Side chains at the interface of a minibinder and a DUF3558 protein

The surface the binder covers is a sheet of strands bordered by loops, where aromatic and aliphatic side chains lie among polar ones. It belongs to a DUF3558 domain-containing protein from Actinokineospora, and the binder is a 70-residue minibinder. Every structure and outcome here is a computed prediction, untested by experiment.

Target sequence: MGVRSWAGAVLVAVALGTSACSSDEQAAPPPPTPIGDGPLRLTDPCTLLPASAASVAGLRRVTPTGGTGYRDCQFEHGPQGSAPDYSVSVGIIASGEFPSTQDSTLFVRDTTAPAGRQGTRLRYTAVPACQYVADTAPKERISVMVTGAAGGAEQACQVLDSLAAEVVKALPAGV

Starting binder: MTIVIIRDEDGNDFIFLRDDNMPDPIVEIVVAKDGRYRYLGVFKIDDDIDSDDEIFKEAFALAKERFKQQ

Modelled complex:
């Protein structure tokens, strides 16, 4: 008595069902909630570091961290799937004066003018970070922050200087 | 400026940076683990809170929520 193995190859099923494709789900998103009363209150910060400039800098966009009075675009530098060697935040802060005009042991303050916009550079001493801040209105400012560079705050500042210029160039006219 | 560090159960150090001279209670947050640092952004804390302990307690709760959604 021979035993025959059954042949049960299920070929690719030809389905006659409906394909639920949402290929064109471009329902306009609701308008963003303003973050204050300044000229950037509706601005997406990701437009302030355009994709081409981010790509040249080796930056990948990641999930934003924004909240009340603050909206940002976050980027990571380094191979995808690995811990980043540094990160970049481009933010809009809708608040009172920032940073304080007082001296601090927490950072070294410099006046700087990337792409001609006068602002403040903060080289942090407690974290390996460097930040550029510039006013766009009395209660509104932009922030560019580089965090986590292996060379510490000094290397973070070197990375920051070129990125801050790109962000300033991307500001809307009249800002 | 005030620095507060709070470690979560996963070993992440939440570093809260506040400029005490600002009229608004703004807190910047950096998360550190294994020598790597990540800017988590800014929180404006309710200005009805006038205790430093309560400010950073609230900042930590908000920061943990934001960090989980990364």
């Amino acid at each position: 008595m021979g035993v025959r193995s059954w042949a049960g190859a299920v070929l690719v099923a030809v389905a006659l069902g409906t394909s639920a494709c949402s290929s064109d789900e471009q329902a306009a998103p609701p308008p963003p909630t303003p973050i204050g009363d300044g000229p950037l209150r509706l601005t997406d910060p990701c437009t302030l570091l355009p994709a081409s400039a981010a790509s040249v800098a080796g930056l990948r966009r990641v999930t934003p961290t924004g909240g009340t009075g603050y909206r940002d675009c976050q980027f990571e530098h380094g191979p995808q799937g690995s811990a980043p060697d540094y990160s970049v935040s481009v933010g809009i802060i809708a608040s009172g004066e920032f940073p304080s005009t007082q001296d601090s042991t927490l950072f070294v303050r410099d006046t700087t003018a990337p792409a001609g916009r006068q602002g403040t550079r903060l080289r942090y001493t407690a974290v390996p970070a460097c930040q550029y801040v510039a006013d766009t209105a009395p209660k509104e400012r932009i922030s560019v922050m580089v965090t986590g560079a292996a060379g510490g705050a000094e290397q973070a500042c070197q990375v920051l200087d070129s990125l801050a210029a790109e962000v300033v160039k991307a500001l809307p006219a009249g800002v | 400026m005030t620095i507060v560090i709070i470690r979560d159960e996963d070993g992440n150090d939440f570093i809260f940076l506040r400029d005490d001279n600002m009229p608004d209670p703004i807190v910047e947050i950096v998360v550190a683990k294994d020598g790597r640092y990540r800017y988590l952004g800014v929180f404006k804390i309710d200005d009805d809170i006038d205790s430093d302990d309560e400010i950073f307690k609230e900042a930590f709760a908000l920061a943990k929520e934001r960090f989980k959604q990364q």

The binder's fourth strand runs along the target's sheet, and its helix meets a neighbouring loop. Each candidate is made from the baseline, the best design so far, and compared with it.

The first candidate is D24E. If the binder is given this replacement, it is predicted to bind about as well as before. The loop residue D24 has no steady contact, and the longer glutamate only grazes target S95, G96 and E97, apparently too lightly to matter. The baseline stays.

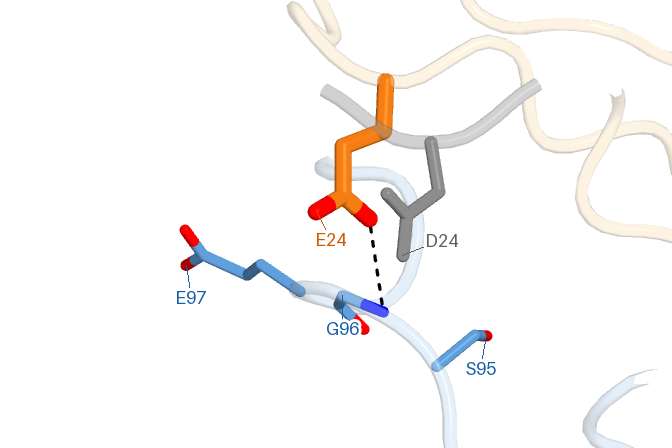
D24E near target S95, G96 and E97, with the old side chain gray, the new one orange and target residues blue. Dashes in these pictures mark polar contacts in a single prediction; a bond that most other predictions lack is treated as absent in the text.

With R66L, in the helix, the predicted grip loosens greatly. The binder's R66 lies against target T65 and G66 and hydrogen-bonds to the G66 backbone. Leucine is shorter and has no side-chain donor, which may explain why no reliable complex emerges. Arginine remains.

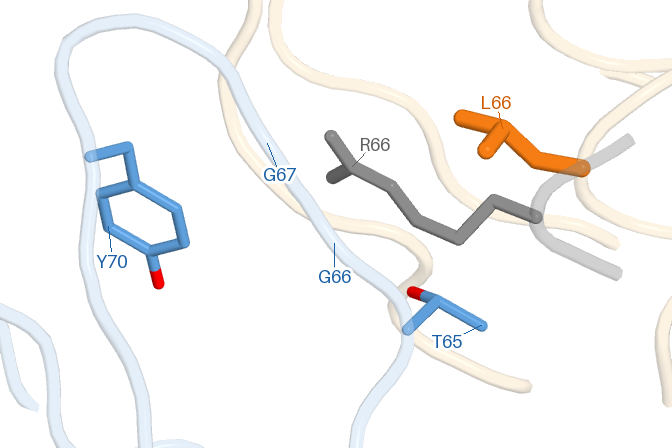
R66L with target T65, G66, G67 and Y70.

Introducing I3W, M22I, Y37I and V42L together is expected to lower binding sharply. In the baseline, I3 touches target L106, M22 meets E97 and F98, Y37 rests on V127, P128, T147 and G148, and V42 meets Y70. The candidate has no dependable placement and is dropped. All four new residues are hydrophobic, so shape may be the trouble, but we cannot say where.

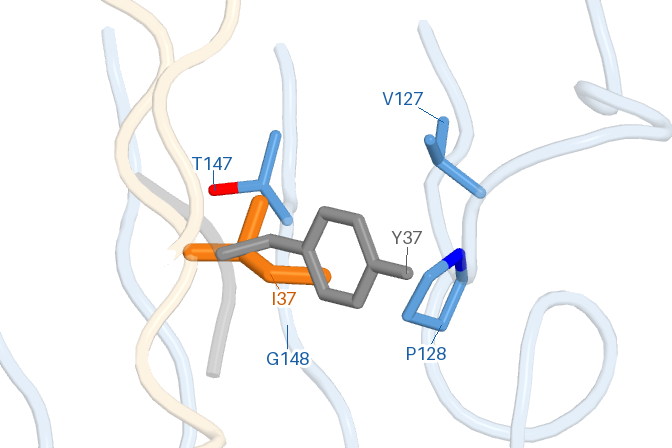
Y37I with target V127, P128, T147 and G148.

If the binder is given Y37A alone, it is predicted to bind far worse. A methyl group cannot cover the target patch from V127 and P128 to T147 and G148, and no convincing arrangement appears. This suggests that the broad ring is an anchor, and it may also bear on the isoleucine just tried. Tyrosine stays.

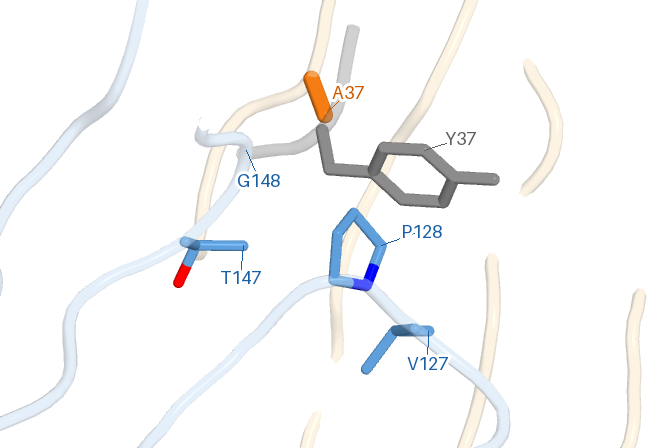
Y37A laid onto the earlier design's pose, with target V127, P128, T147 and G148.

The modelled grip of the T2I, L17Y, Y39T variant loosens severely. T2 has no regular partner, L17 leans on target Y124, and Y39 covers target S89 and M145 while its backbone bonds to Q74. Removing one ring or crowding in another could each explain the uncertain placement. None of the three is kept.

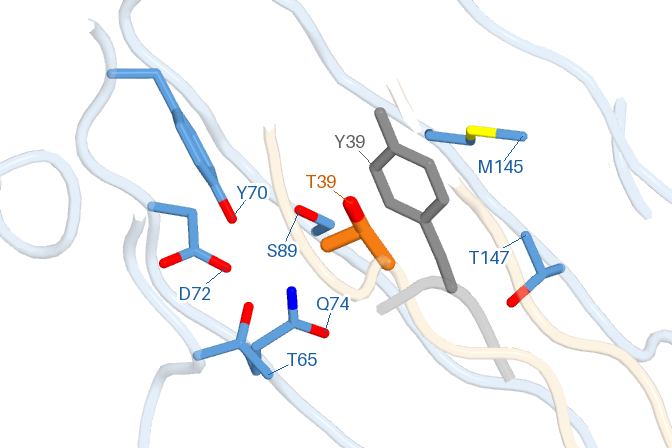
Y39T with target T65, Y70, D72, Q74, S89, M145 and T147.

Introducing T2P, D24E and V42P is predicted to raise binding greatly. Position 2 still has no steady contact, but the binder shifts. E24 now hydrogen-bonds to both the side chain and backbone of target S100, and position 42 moves from target Y70 to I93. Binder D19 gains bonds to target T105, while M22 leaves E97 and F98. Since D24E alone changes little, the gain seems to need one or both prolines. This candidate becomes the baseline.

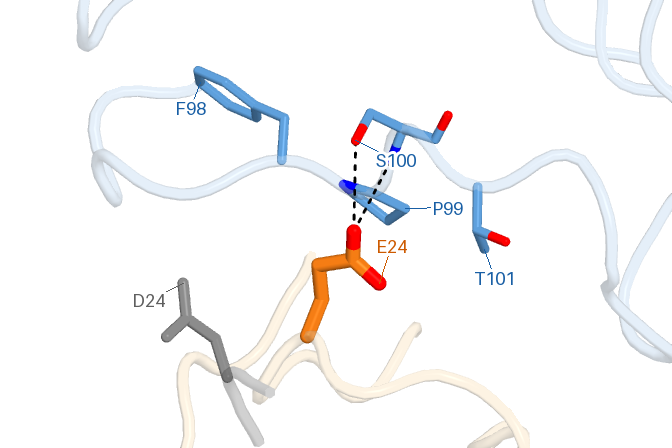
D24E with target F98, P99, S100 and T101, the old binder laid onto the new pose.

If the binder is given R18H, E28T and Q69K, it is expected to bind worse. Position 18 skims target L106 before and after. T28 hydrogen-bonds to target Y124, which the baseline's E28 only brushes, but K69 gives up the contact that Q69 makes with target G66. The binder also sits differently, so one new hydrogen bond is a poor guide to the whole. The baseline is unchanged.

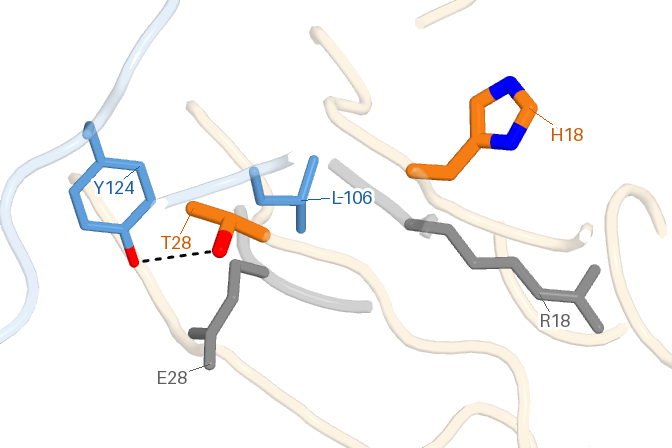
E28T and R18H with target L106 and Y124.

For L17E, E28R and L40F, the computed grip loosens drastically. Baseline L17 and E28 both adjoin target Y124, and L40 rests on target T65. The candidate yields no trustworthy complex and is set aside. A charge in place of the leucine at 17 could be costly, though the charge reversal at 28 and the bulk at 40 are also suspects.

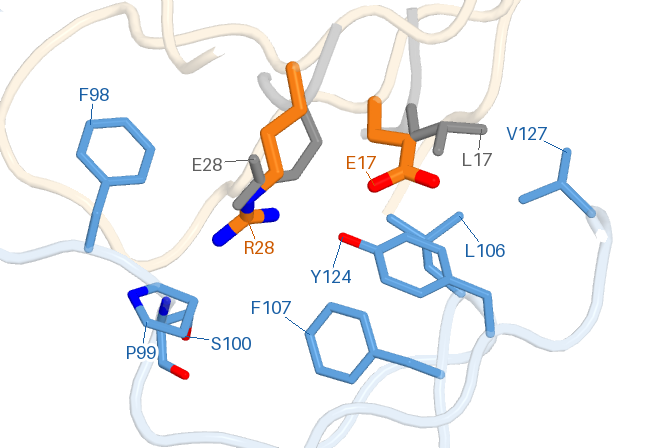
L17E and E28R with target F98, P99, S100, L106, F107, Y124 and V127.

Introducing P25Y is expected to lower binding steeply. P25 hardly reaches target E97, so its contacts do not explain why the variant finds no settled position. Proline restricts the backbone and may hold this binder loop in a useful shape. It is retained.

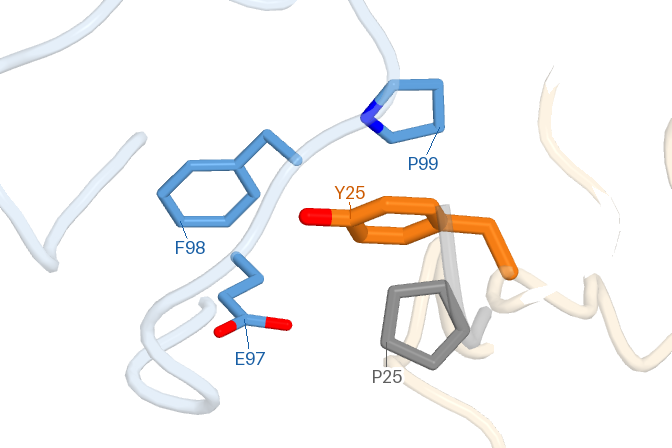
P25Y laid onto the earlier design's pose, with target E97, F98 and P99.

If the binder is given I3V, R18M, L40I and R66K, it is predicted to bind worse. Positions 3 and 18 keep their contacts, but I40 loses target T65. Baseline R66 packs against target G66 and Y70 and bonds to the G66 and T68 backbones, whereas K66 merely grazes T65 and G66. This fits a need for arginine's broad, donor-rich tip, although the binder shifts and no replacement is isolated. We keep the baseline.

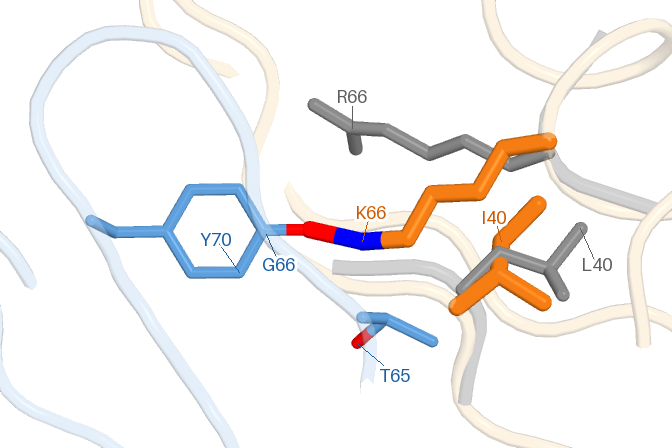
R66K and L40I with target T65, G66 and Y70, the old binder laid onto the new pose.

The predicted grip of the E28Q variant tightens. Where glutamate scarcely touches target Y124, glutamine lies against target F98 and hydrogen-bonds to Y124 and Q131. A neutral amide can both donate and accept, and is probably easier to bury beside aromatic rings than a carboxylate. As the binder shifts, its N21 gains target Q102 and D103, while D19 releases T105 and L106. E28Q joins the baseline.

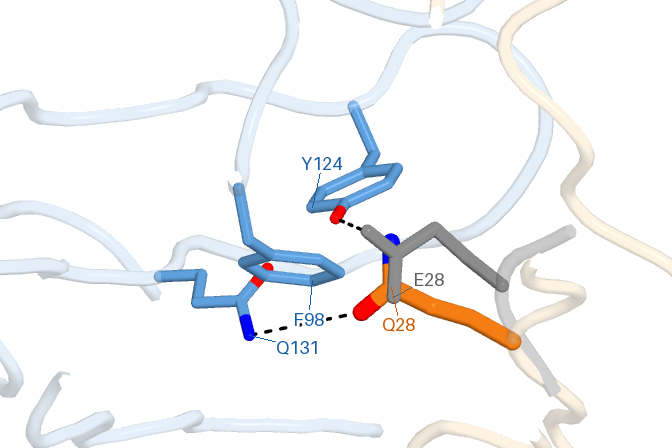
E28Q with target F98, Y124 and Q131.

Introducing P42S is predicted to lower binding greatly. In this baseline, P42 touches both Y70 and I93 of the target. Serine keeps only Y70, and the binder moves, losing its new N21 contacts. A small polar group seems a poor match for this hydrophobic spot, and the replacement is discarded.

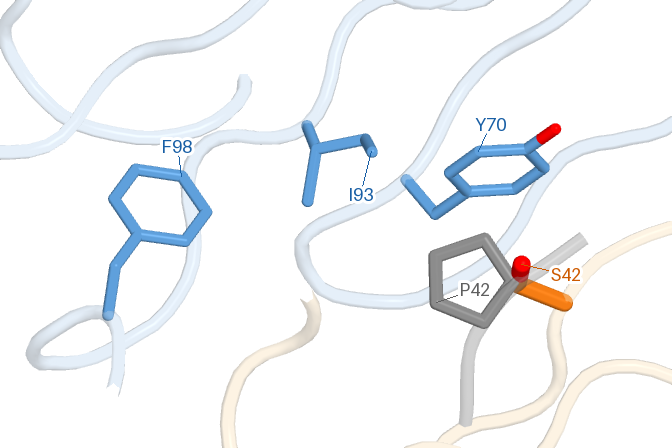
P42S with target Y70, I93 and F98.

If the binder is given M1I, R36K, L40M and P42K, it is expected to bind far worse. I1 loses a faint contact with target T105, and position 36 trades packing on target A83 for a light touch on P84. M40 gains a backbone bond to target Q74 as the binder shifts, but K42 leaves target Y70 and I93 and only skims T68, D72 and S89. That echoes the serine result without proving lysine responsible. The baseline holds.

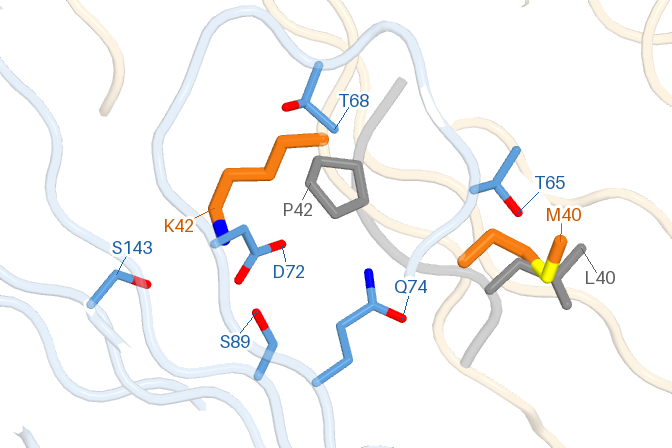
P42K and L40M with target T65, T68, D72, Q74, S89 and S143, the old binder laid onto the new pose.

With D20E, M22N, I29V and P42V, the modelled grip tightens. E20 just reaches target T105, and position 29 still has no steady contact. N22 gives up methionine's packing on target F98 but bonds to the E97 backbone. Valine, back at 42, meets target I93 and F98 instead of Y70 and I93. Polar contacts at the loop and hydrophobic packing nearby may both help, and all four replacements enter the baseline with the credit undivided.

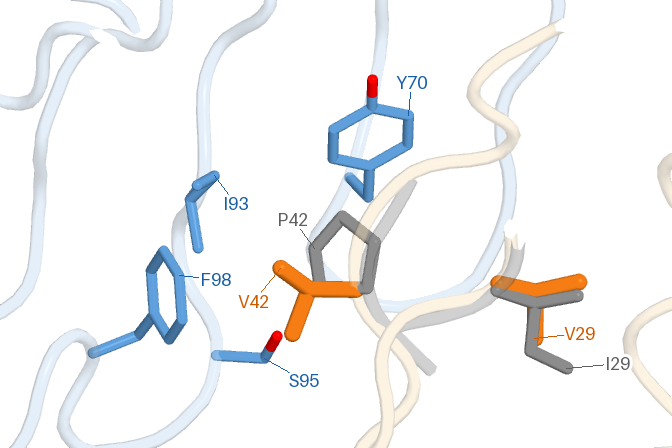
P42V and I29V with target Y70, I93, S95 and F98.

Introducing Q28V is expected to lower binding sharply. Q28 packs against target F98 and bonds to Y124, while valine touches only P99. The binder's N21 and N22 lose contacts too. Valine probably lacks both the reach and the polar tip that this site favors, so glutamine stays.

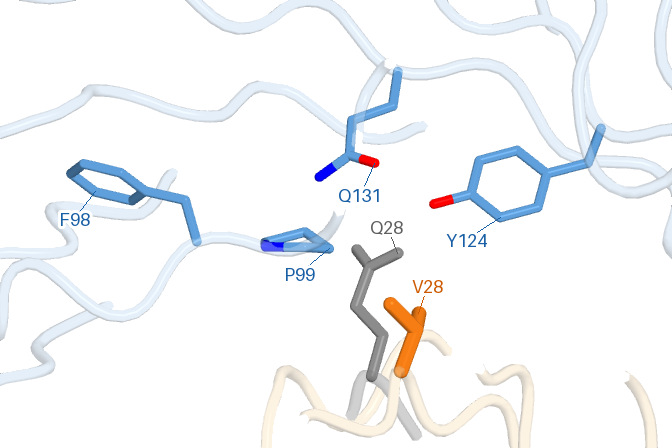
Q28V with target F98, P99, Y124 and Q131.

The best design overall carries T2P, D20E, M22N, D24E, E28Q and I29V, with its original valine restored at 42. It is predicted to bind far better than the start, and its interface is modelled with confidence.

Final binder: MPIVIIRDEDGNDFIFLRDENNPEPIVQVVVAKDGRYRYLGVFKIDDDIDSDDEIFKEAFALAKERFKQQ

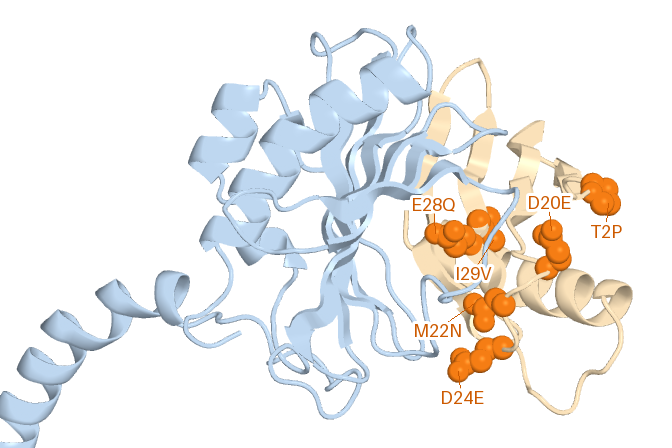
The whole final complex, with the target pale blue, the binder pale orange and side chains that differ from the start as orange spheres.

For this target, the predictions favor a broad ring at binder position 37, over target P128, T147 and G148. They favor glutamine at 28, beside target F98 and Y124, and arginine at 66, against the target loop at T65 and G66. Position 42 suits a compact nonpolar residue, valine or proline, near target I93, and position 25 suits proline. Y39 over target M145, L17 on target Y124, and the polar residues at 19, 21, 22 and 24 along the target loop from E97 to S104 also carry the modelled interface, though their individual worth is less certain. The predictions argue against shrinking Y37, putting a short hydrophobic residue at 28 or 66, making 42 polar, or replacing P25 with a bulky ring.